The target is a DUF2691 family protein from Flavobacterium, possibly a single domain of it.

Target sequence: MIIKKIIIAGKSDETVLSITLKDILYCIDNPSSYKWNLLWIEGIGTYEDSILDFEAKINELNNGIQFEFDELIKLSDSMHQILELTLIADLKVEKLIRYETDTQMYKNCKYVIELIDSCFWEFTSSDINTIEIIKQKFDGVFDVENVNFLSL

Starting binder sequence: RKMTVEEIIEEIEEFAEEIIEAGVGKLEAKSLLFGFFKYLLKQYEKELSEEAIPILYDKYLEALKEVTK

Here is the predicted structure of the unmutated complex.
């Protein structure tokens, strides 16, 4: 199984990255069929009356918060800016946990979507077709050298 | 003491001026300004009207453009 990571940086002249979580999620085929867990979010927005309280709630929960796909869209629409985000997806809900290492997370989850410093998204998946769609749709998309999980 | 929206805007603008004077790189400037804005929201969010957040965010964006020129 080949797992590929890309960076989604957008246009170089943007002060704030304009590519949203919703924009990325809509590239995935049949996204409602997956289970989604939000492991981390830090940002500015109006989700659930207080984003600060919501951020704290995630930190208290062992495996973050499970979302339906429509709820992820509402989350994305409620945020003015996201600084940090870690979102994982798989068909099997038992795979949606906090892993000891990022490598374990990438190996076990069908999708890992990360936002780094409000600057760029990282998208990690074995779904090569979705990665190609993302590359065609957005500016500033780069391959990270393939993550090789073949050893031992 | 409670701060008005206008006073919070002044704090944002003053901090942005400090960032520019410090001469830090664009990524550090963004991080510092985001952190400061988040700190202000943490201190004052519960005292502000729901309408104030978009106003403050727009001013933060203006400051962000200034510190990254």
């Amino acid at each position: 199984m080949i797992i590929k990571k890309i960076i989604i940086a957008g246009k170089s002249d943007e002060t704030v990255l304009s590519i949203t979580l919703k924009d990325i999620l809509y590239c995935i085929d049949n996204p409602s069929s997956y289970k989604w867990n939000l492991l981390w979010i830090e940002g500015i927005g109006t989700y659930e009356d207080s984003i600060l309280d919501f951020e704290a709630k995630i930190n208290e929960l062992n495996n973050g918060i499970q979302f339906e796909f429509d709820e992820l869209i509402k989350l994305s629409d409620s945020m003015h800016q996201i600084l940090e985000l870690t979102l994982i997806a798989d068909l099997k809900v038992e795979k949606l946990i906090r892993y000891e290492t990022d490598t374990q997370m990438y190996k076990n989850c069908k999708y890992v979507i990360e936002l780094i410093d409000s600057c760029f998204w990282e998208f990690t998946s074995s779904d090569i077709n979705t990665i190609e769609i993302i590359k065609q749709k957005f500016d500033g998309v780069f391959d990270v050298e393939n993550v090789n999980f073949l050893s031992l | 003491r409670k701060m008005t929206v206008e006073e919070i805007i002044e704090e944002i603008e003053e901090f942005a001026e400090e960032i520019i004077e410090a001469g830090v790189g664009k990524l550090e400037a963004k991080s510092l300004l985001f952190g400061f804005f988040k700190y202000l929201l943490k201190q004052y969010e519960k005292e502000l009207s729901e309408e104030a957040i978009p106003i403050l965010y727009d001013k933060y964006l203006e400051a962000l453009k200034e510190v990254t020129k």

Every structure here is modeled, and every verdict on binding is a prediction drawn from those models, not a measurement.

Are Lys30 to Ile and Glu50 to Pro expected to enhance or reduce affinity? They are expected to enhance it greatly. The starting binder has no reliable placement on the target. Now Ile30, in helix 2, rests against the target's Val16, while Pro50, in helix 3, makes no lasting contact. A nonpolar side chain plausibly settles here more easily than a charged one, though this design cannot divide the credit. It becomes the parent.

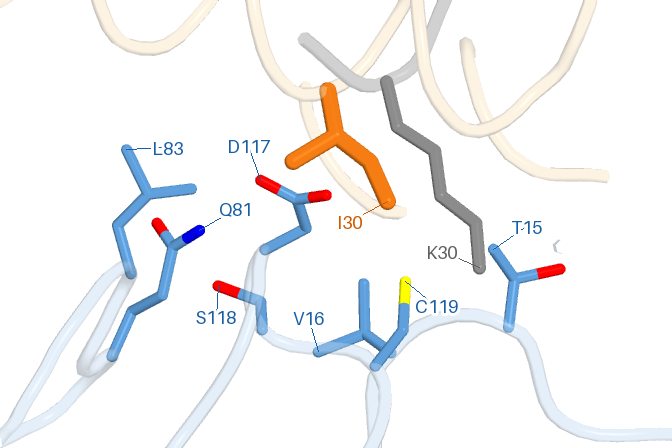
Lys30 to Ile near the target's Val16, Leu83 and Ser118, with the old side chain gray, the new one orange and target residues blue. Each close-up shows one of several predicted models, with close polar atoms joined by dashes; the text counts only contacts that most of the models share.

Are Phe34 to Tyr, Phe37 to Trp and Glu45 to Asp predicted to be beneficial, detrimental or neutral? Strongly detrimental. In the parent, Phe34 lies across the target's Glu42, Gly43, Ile44 and Leu83, Phe37 also meets Ile44, and Glu45 hydrogen-bonds to the target's Ser50. After these helix 2 edits, no convincing pose remains. The larger rings may crowd the site, or the shorter acid may fall short. The parent stays.

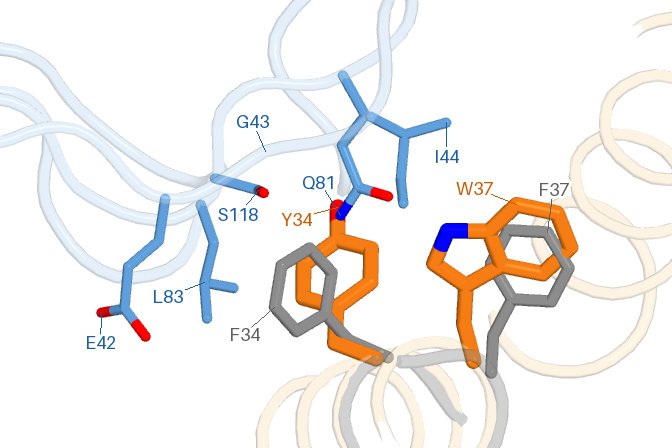
Phe34 to Tyr and Phe37 to Trp, laid onto the parent's pose, near the target's Gly43, Ile44 and Leu83.

Is predicted binding increased, decreased or unchanged by Lys38 to Arg and Lys46 to Glu? Sharply decreased. Arg38 keeps the lysine's hydrogen bond to the target's Gly43 backbone, its contact with Ile44 and its salt bridge to Glu55, but loses Leu52. Glu46, also in helix 2, gives up a salt bridge to the target's Asp53 and may be repelled by it. The binder shifts, and neither edit is kept.

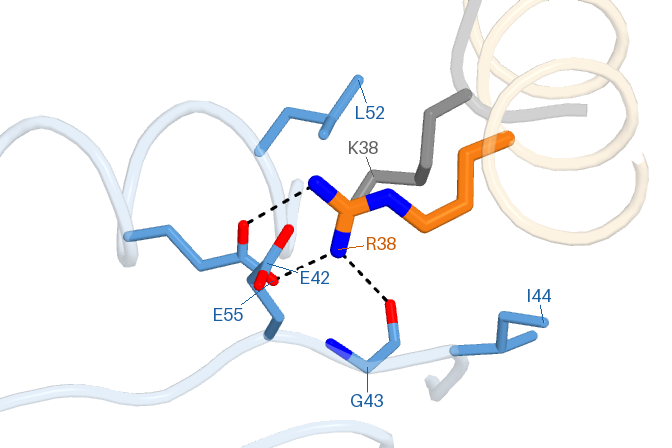
Lys38 to Arg beside the target's Gly43, Ile44, Leu52 and Glu55.

Do Met3 to Leu and Ile30 to Lys impair predicted binding? Yes, severely. Met3 sits in a loop with no stable hold on the target, whereas Ile30 touches the target's Val16. With lysine back at position 30, the model again cannot place the binder reliably, which suggests that the isoleucine matters. Both edits are dropped.

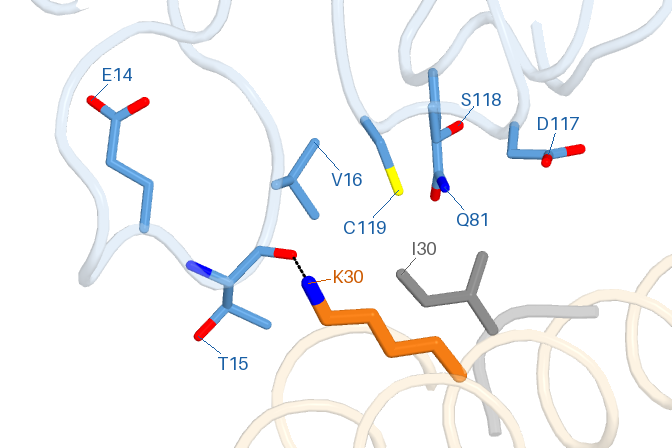
Ile30 to Lys near the target's Thr15, Val16 and Ser118.

Should Ile30 to Val and Tyr60 to Phe be expected to raise or lower affinity? Neither, to any clear degree. The smaller Val30 leaves the target's Val16 and only grazes Leu83, Asp117, Ser118 and Cys119. In helix 3, Phe60 still meets the target's Ile44 but loses the tyrosine's hydrogen bond and packing with Gln81. The binder's Leu61 picks up both of those residues, perhaps compensating. The parent is retained.

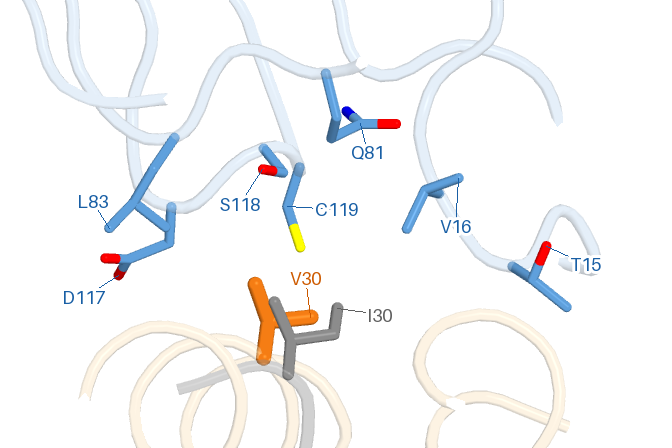
Ile30 to Val among the target's Val16, Leu83, Asp117, Ser118 and Cys119.

Does the model rate Ser31 to Asn as beneficial, detrimental or neutral? Beneficial. Ser31, in helix 2, has no steady partner, but Asn31 hydrogen-bonds to the target's Asp117. The longer amide probably reaches an acceptor that serine cannot, and the gain comes even though the binder's Ile30 slips off the target's Val16. This design is the new parent.

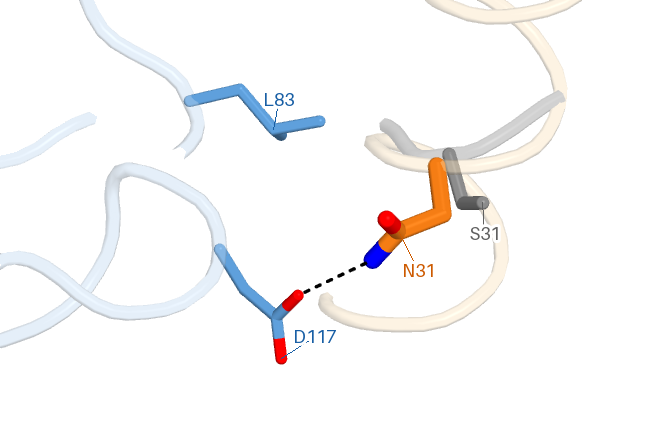
Ser31 to Asn beside the target's Leu83 and Asp117.

Do Phe34 to Leu, Lys38 to Gly and Lys42 to Glu increase predicted binding, decrease it or leave it unchanged? They decrease it greatly, and the pose becomes uncertain. The edits remove Phe34's broad aromatic contact, Lys38's salt bridge to the target's Glu55, and both lysines' packing against the target's Leu52. Glycine may also weaken helix 2, and glutamate brings negative charge toward an acidic surface. None is carried forward.

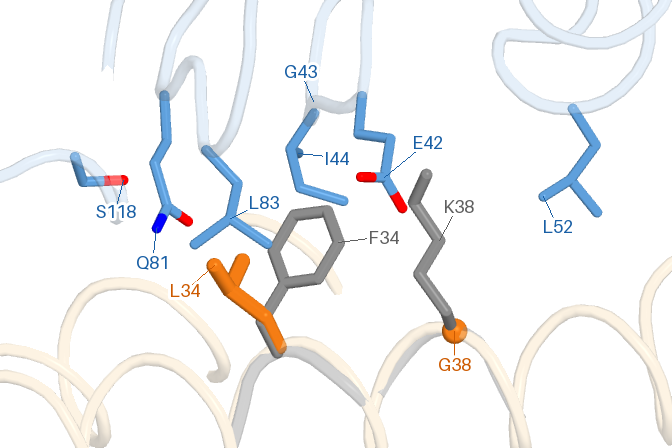
Phe34 to Leu and Lys38 to Gly, laid onto the parent's pose, near the target's Gly43, Ile44, Leu52 and Leu83.

Is Ile30 to Arg predicted to impair binding? Yes, badly. Ile30 lightly brushes the target's Gln81, Leu83 and Asp117 through Cys119. Arg30 gains a hydrogen bond to the Asp117 backbone, but the binder's Asn31 loses its own bond to that residue, and its Leu27 leaves the target's Cys119. As with lysine, a long, charged side chain seems to fit poorly here. The parent keeps Ile30.

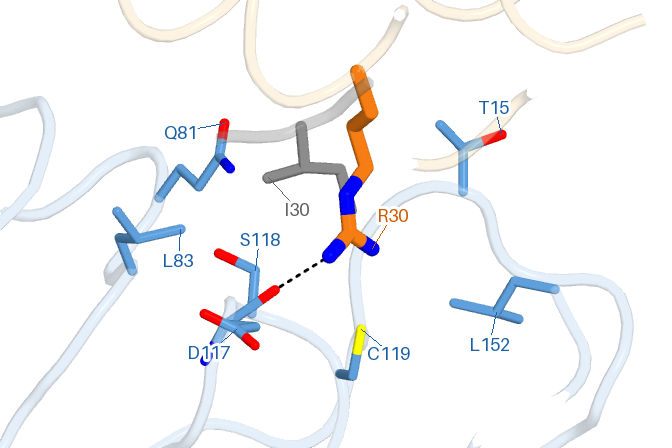
Ile30 to Arg near the target's Leu83, Asp117, Ser118 and Cys119.

Is the expected effect of Met3 to Leu and Thr68 to Val affinity-enhancing or affinity-reducing? Neither; it is about level with the parent. Position 3 still makes no lasting contact. Val68, at the end of helix 3, resembles threonine in shape and stays against the target's Thr15. Its backbone hydrogen bond there disappears, while the binder's Lys26 gains one to the Thr15 backbone, perhaps an even trade. The parent is unchanged.

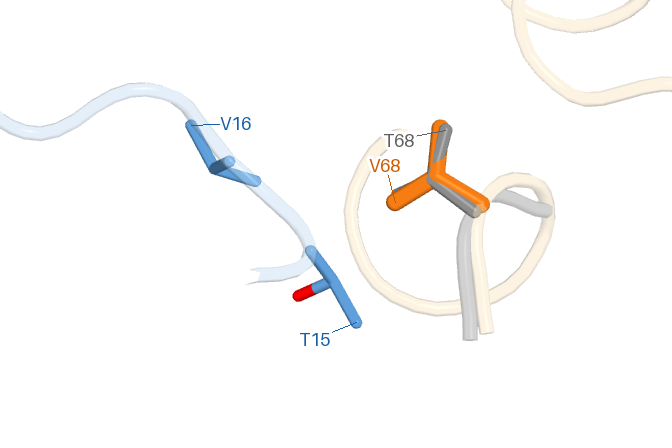
Thr68 to Val beside the target's Thr15 and Val16.

Are Met3 to Leu, Leu27 to Lys and Thr68 to Val together predicted to be beneficial, detrimental or neutral? Beneficial. The edits at 3 and 68 are neutral as a pair in the previous design, so the gain points to Lys27, in helix 2. It keeps leucine's contact with the target's Cys119 and also lies against Asp117. Positive charge probably suits that acidic neighbor, although no salt bridge appears. All three edits pass into the new parent.

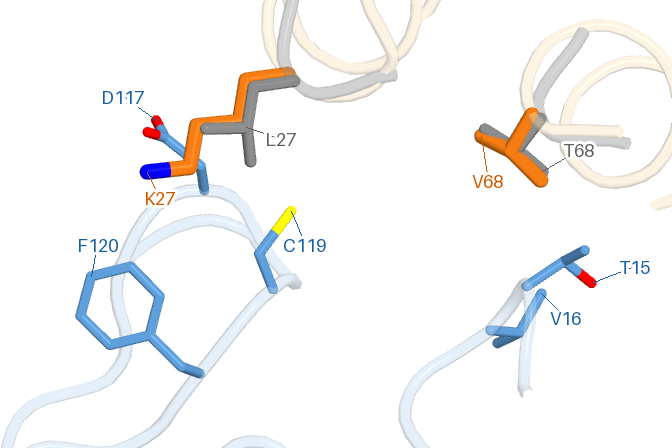
Leu27 to Lys and Thr68 to Val near the target's Thr15, Asp117 and Cys119.

With Ile30 to Leu and Tyr57 to Ser, is predicted binding increased, decreased or unchanged? Greatly decreased. Leu30 touches the target's Ser118, as isoleucine does. Tyr57, in helix 3, covers the target's Ile44, Gly45 and His80 and hydrogen-bonds to the Gly45 backbone, whereas Ser57 reaches only His80. The binder's Lys26 and Asn31 also lose their hydrogen bonds. The missing ring is the likelier cause, though it is not tested alone. The parent stands.

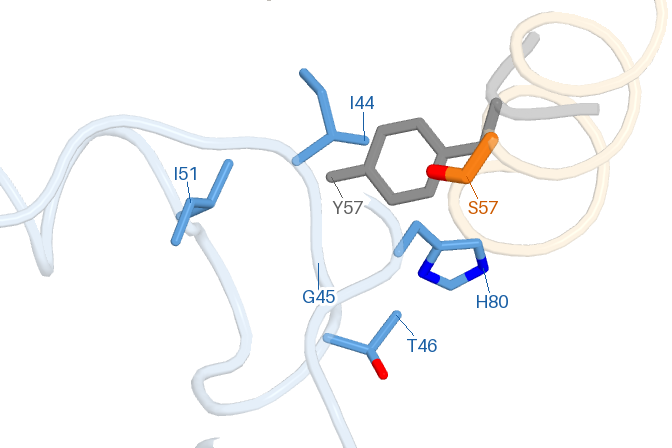
Tyr57 to Ser beside the target's Ile44, Gly45 and His80.

Do Lys42 to Arg and Glu45 to Ala impair binding in the model? Yes, heavily, leaving no dependable pose. In the parent, Lys42 leans on the target's Leu52 and Glu45 hydrogen-bonds to its Ser50. Alanine cannot make that side-chain bond, and arginine keeps the charge but may pack differently. Either could be responsible, and both are discarded.

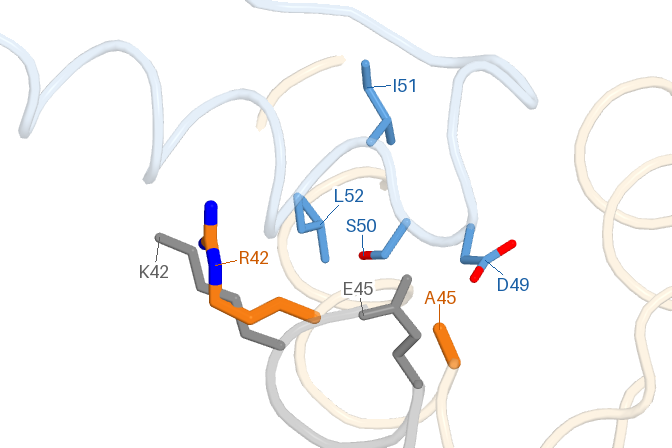
Lys42 to Arg and Glu45 to Ala near the target's Asp49, Ser50 and Leu52.

Are Asn31 to Arg and Lys38 to Phe expected to enhance or reduce affinity? They are expected to reduce it greatly, and the binder no longer docks convincingly. Phenylalanine cannot replace Lys38's bonds to the target's Gly43 backbone and Glu55. Arginine might seem a good partner for the target's Asp117, but could be too long for the space asparagine occupies. The parent remains.

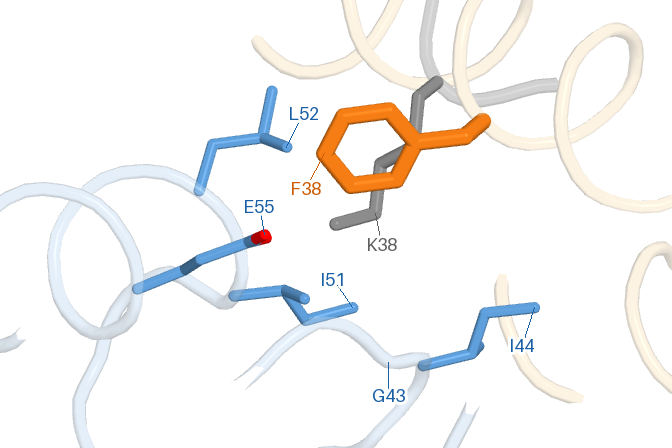
Lys38 to Phe near the target's Gly43, Ile44, Leu52 and Glu55.

Is the prediction for Phe34 to Leu, Lys42 to Met and Glu45 to Tyr beneficial, detrimental or neutral? Highly detrimental. Phe34 spans the target's Glu42, Gly43, Ile44, Gln81 and Leu83, but Leu34 holds only Leu83. Met42 and Tyr45 both meet the target's Leu52, and the bond to its Ser50 is gone. The binder shifts, losing the hydrogen bonds from Lys26 and Asn31. Extra nonpolar contact at the edge apparently does not make up for these losses, and the edits are dropped.

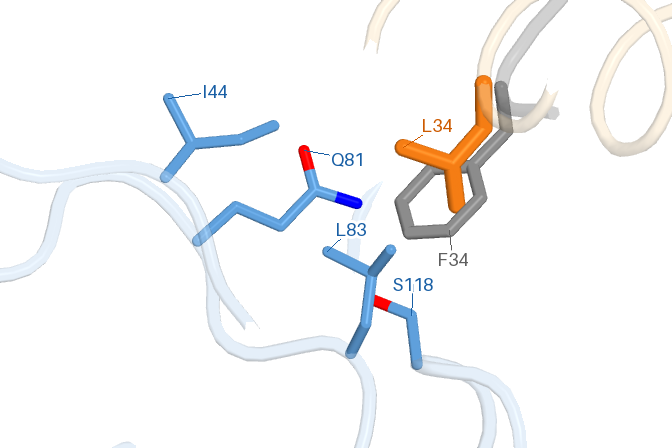
Phe34 to Leu, with the parent laid onto the new pose, near the target's Ile44, Gln81 and Leu83.

Do Lys26 to Arg, Lys42 to Asp and Leu64 to Gln leave predicted binding increased, decreased or unchanged? Much decreased. Arg26 preserves the hydrogen bond to the target's Thr15 backbone. However, the short Asp42 only skims the target's Leu52, and Gln64, in helix 3, nearly loses leucine's contact with the target's Gln81, which the binder's Phe34 also leaves. Thinner packing and added negative charge are plausible causes. The parent is kept.

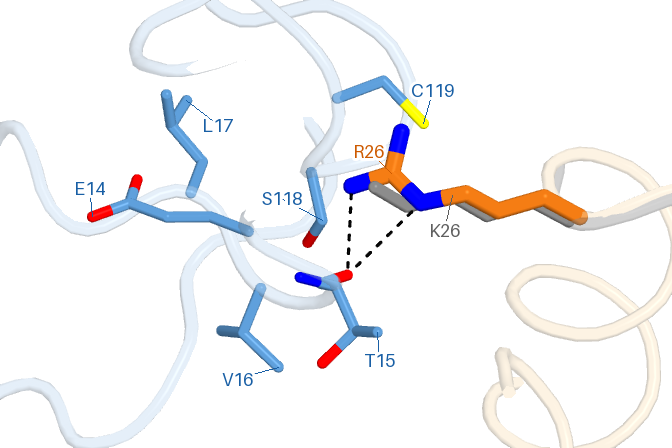
Lys26 to Arg near the target's Glu14, Thr15 and Val16.

Are Lys26 to Pro, Phe37 to Gln and Val68 to Lys predicted to impair binding? Yes, drastically, with no trustworthy pose left. Proline removes the side chain that bonds to the target's Thr15 backbone and may distort helix 2. Gln37 takes away the ring that rests on the target's Ile44, and Lys68 puts a charge where valine meets Thr15. Their effects cannot be separated, and none is kept.

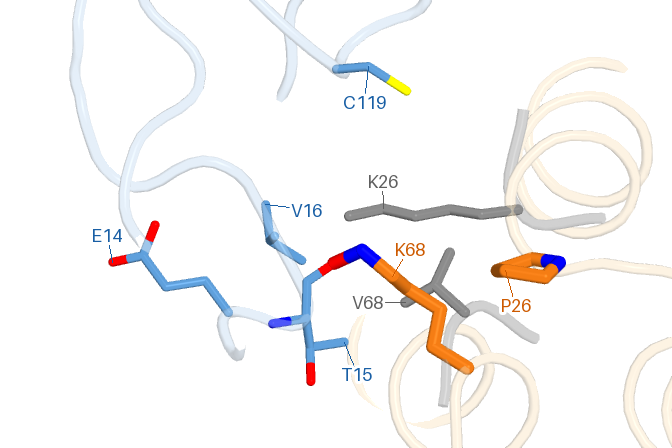
Lys26 to Pro and Val68 to Lys near the target's Glu14, Thr15 and Val16.

Which design is best overall? The tenth, which is predicted to bind far better than the start and has a confidently modeled interface. It carries Met3 to Leu, Leu27 to Lys, Lys30 to Ile, Ser31 to Asn, Glu50 to Pro and Thr68 to Val.

Final binder sequence: RKLTVEEIIEEIEEFAEEIIEAGVGKKEAINLLFGFFKYLLKQYEKELSPEAIPILYDKYLEALKEVVK

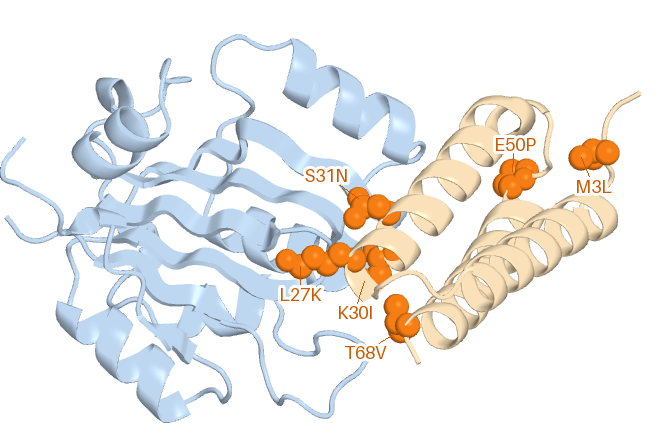
The final complex, with the target pale blue, the binder pale orange and side chains that differ from the start as orange spheres.

What does this target want from a binder? The predictions favor an aromatic center, with Phe34, Phe37, Tyr57 and position 60 gathered around the target's Ile44, and Leu61 and Leu64 against its His80 and Gln81. On one flank, they favor Lys38 pairing with the target's Glu55, Lys42 against its Leu52 and Glu45 bonding to its Ser50. On the other, they favor a compact nonpolar residue at 30, Lys27 and Asn31 at the target's Asp117, and Lys26 with valine or threonine at 68 beside its Thr15.

The clearest thing to avoid is a long, positively charged side chain at 30. The predictions also disfavor replacing the rings at 34, 37 or 57, changing Lys38 or Glu45, and putting acids at 42 or 46, though these warnings come from combined edits and are less certain for any single position.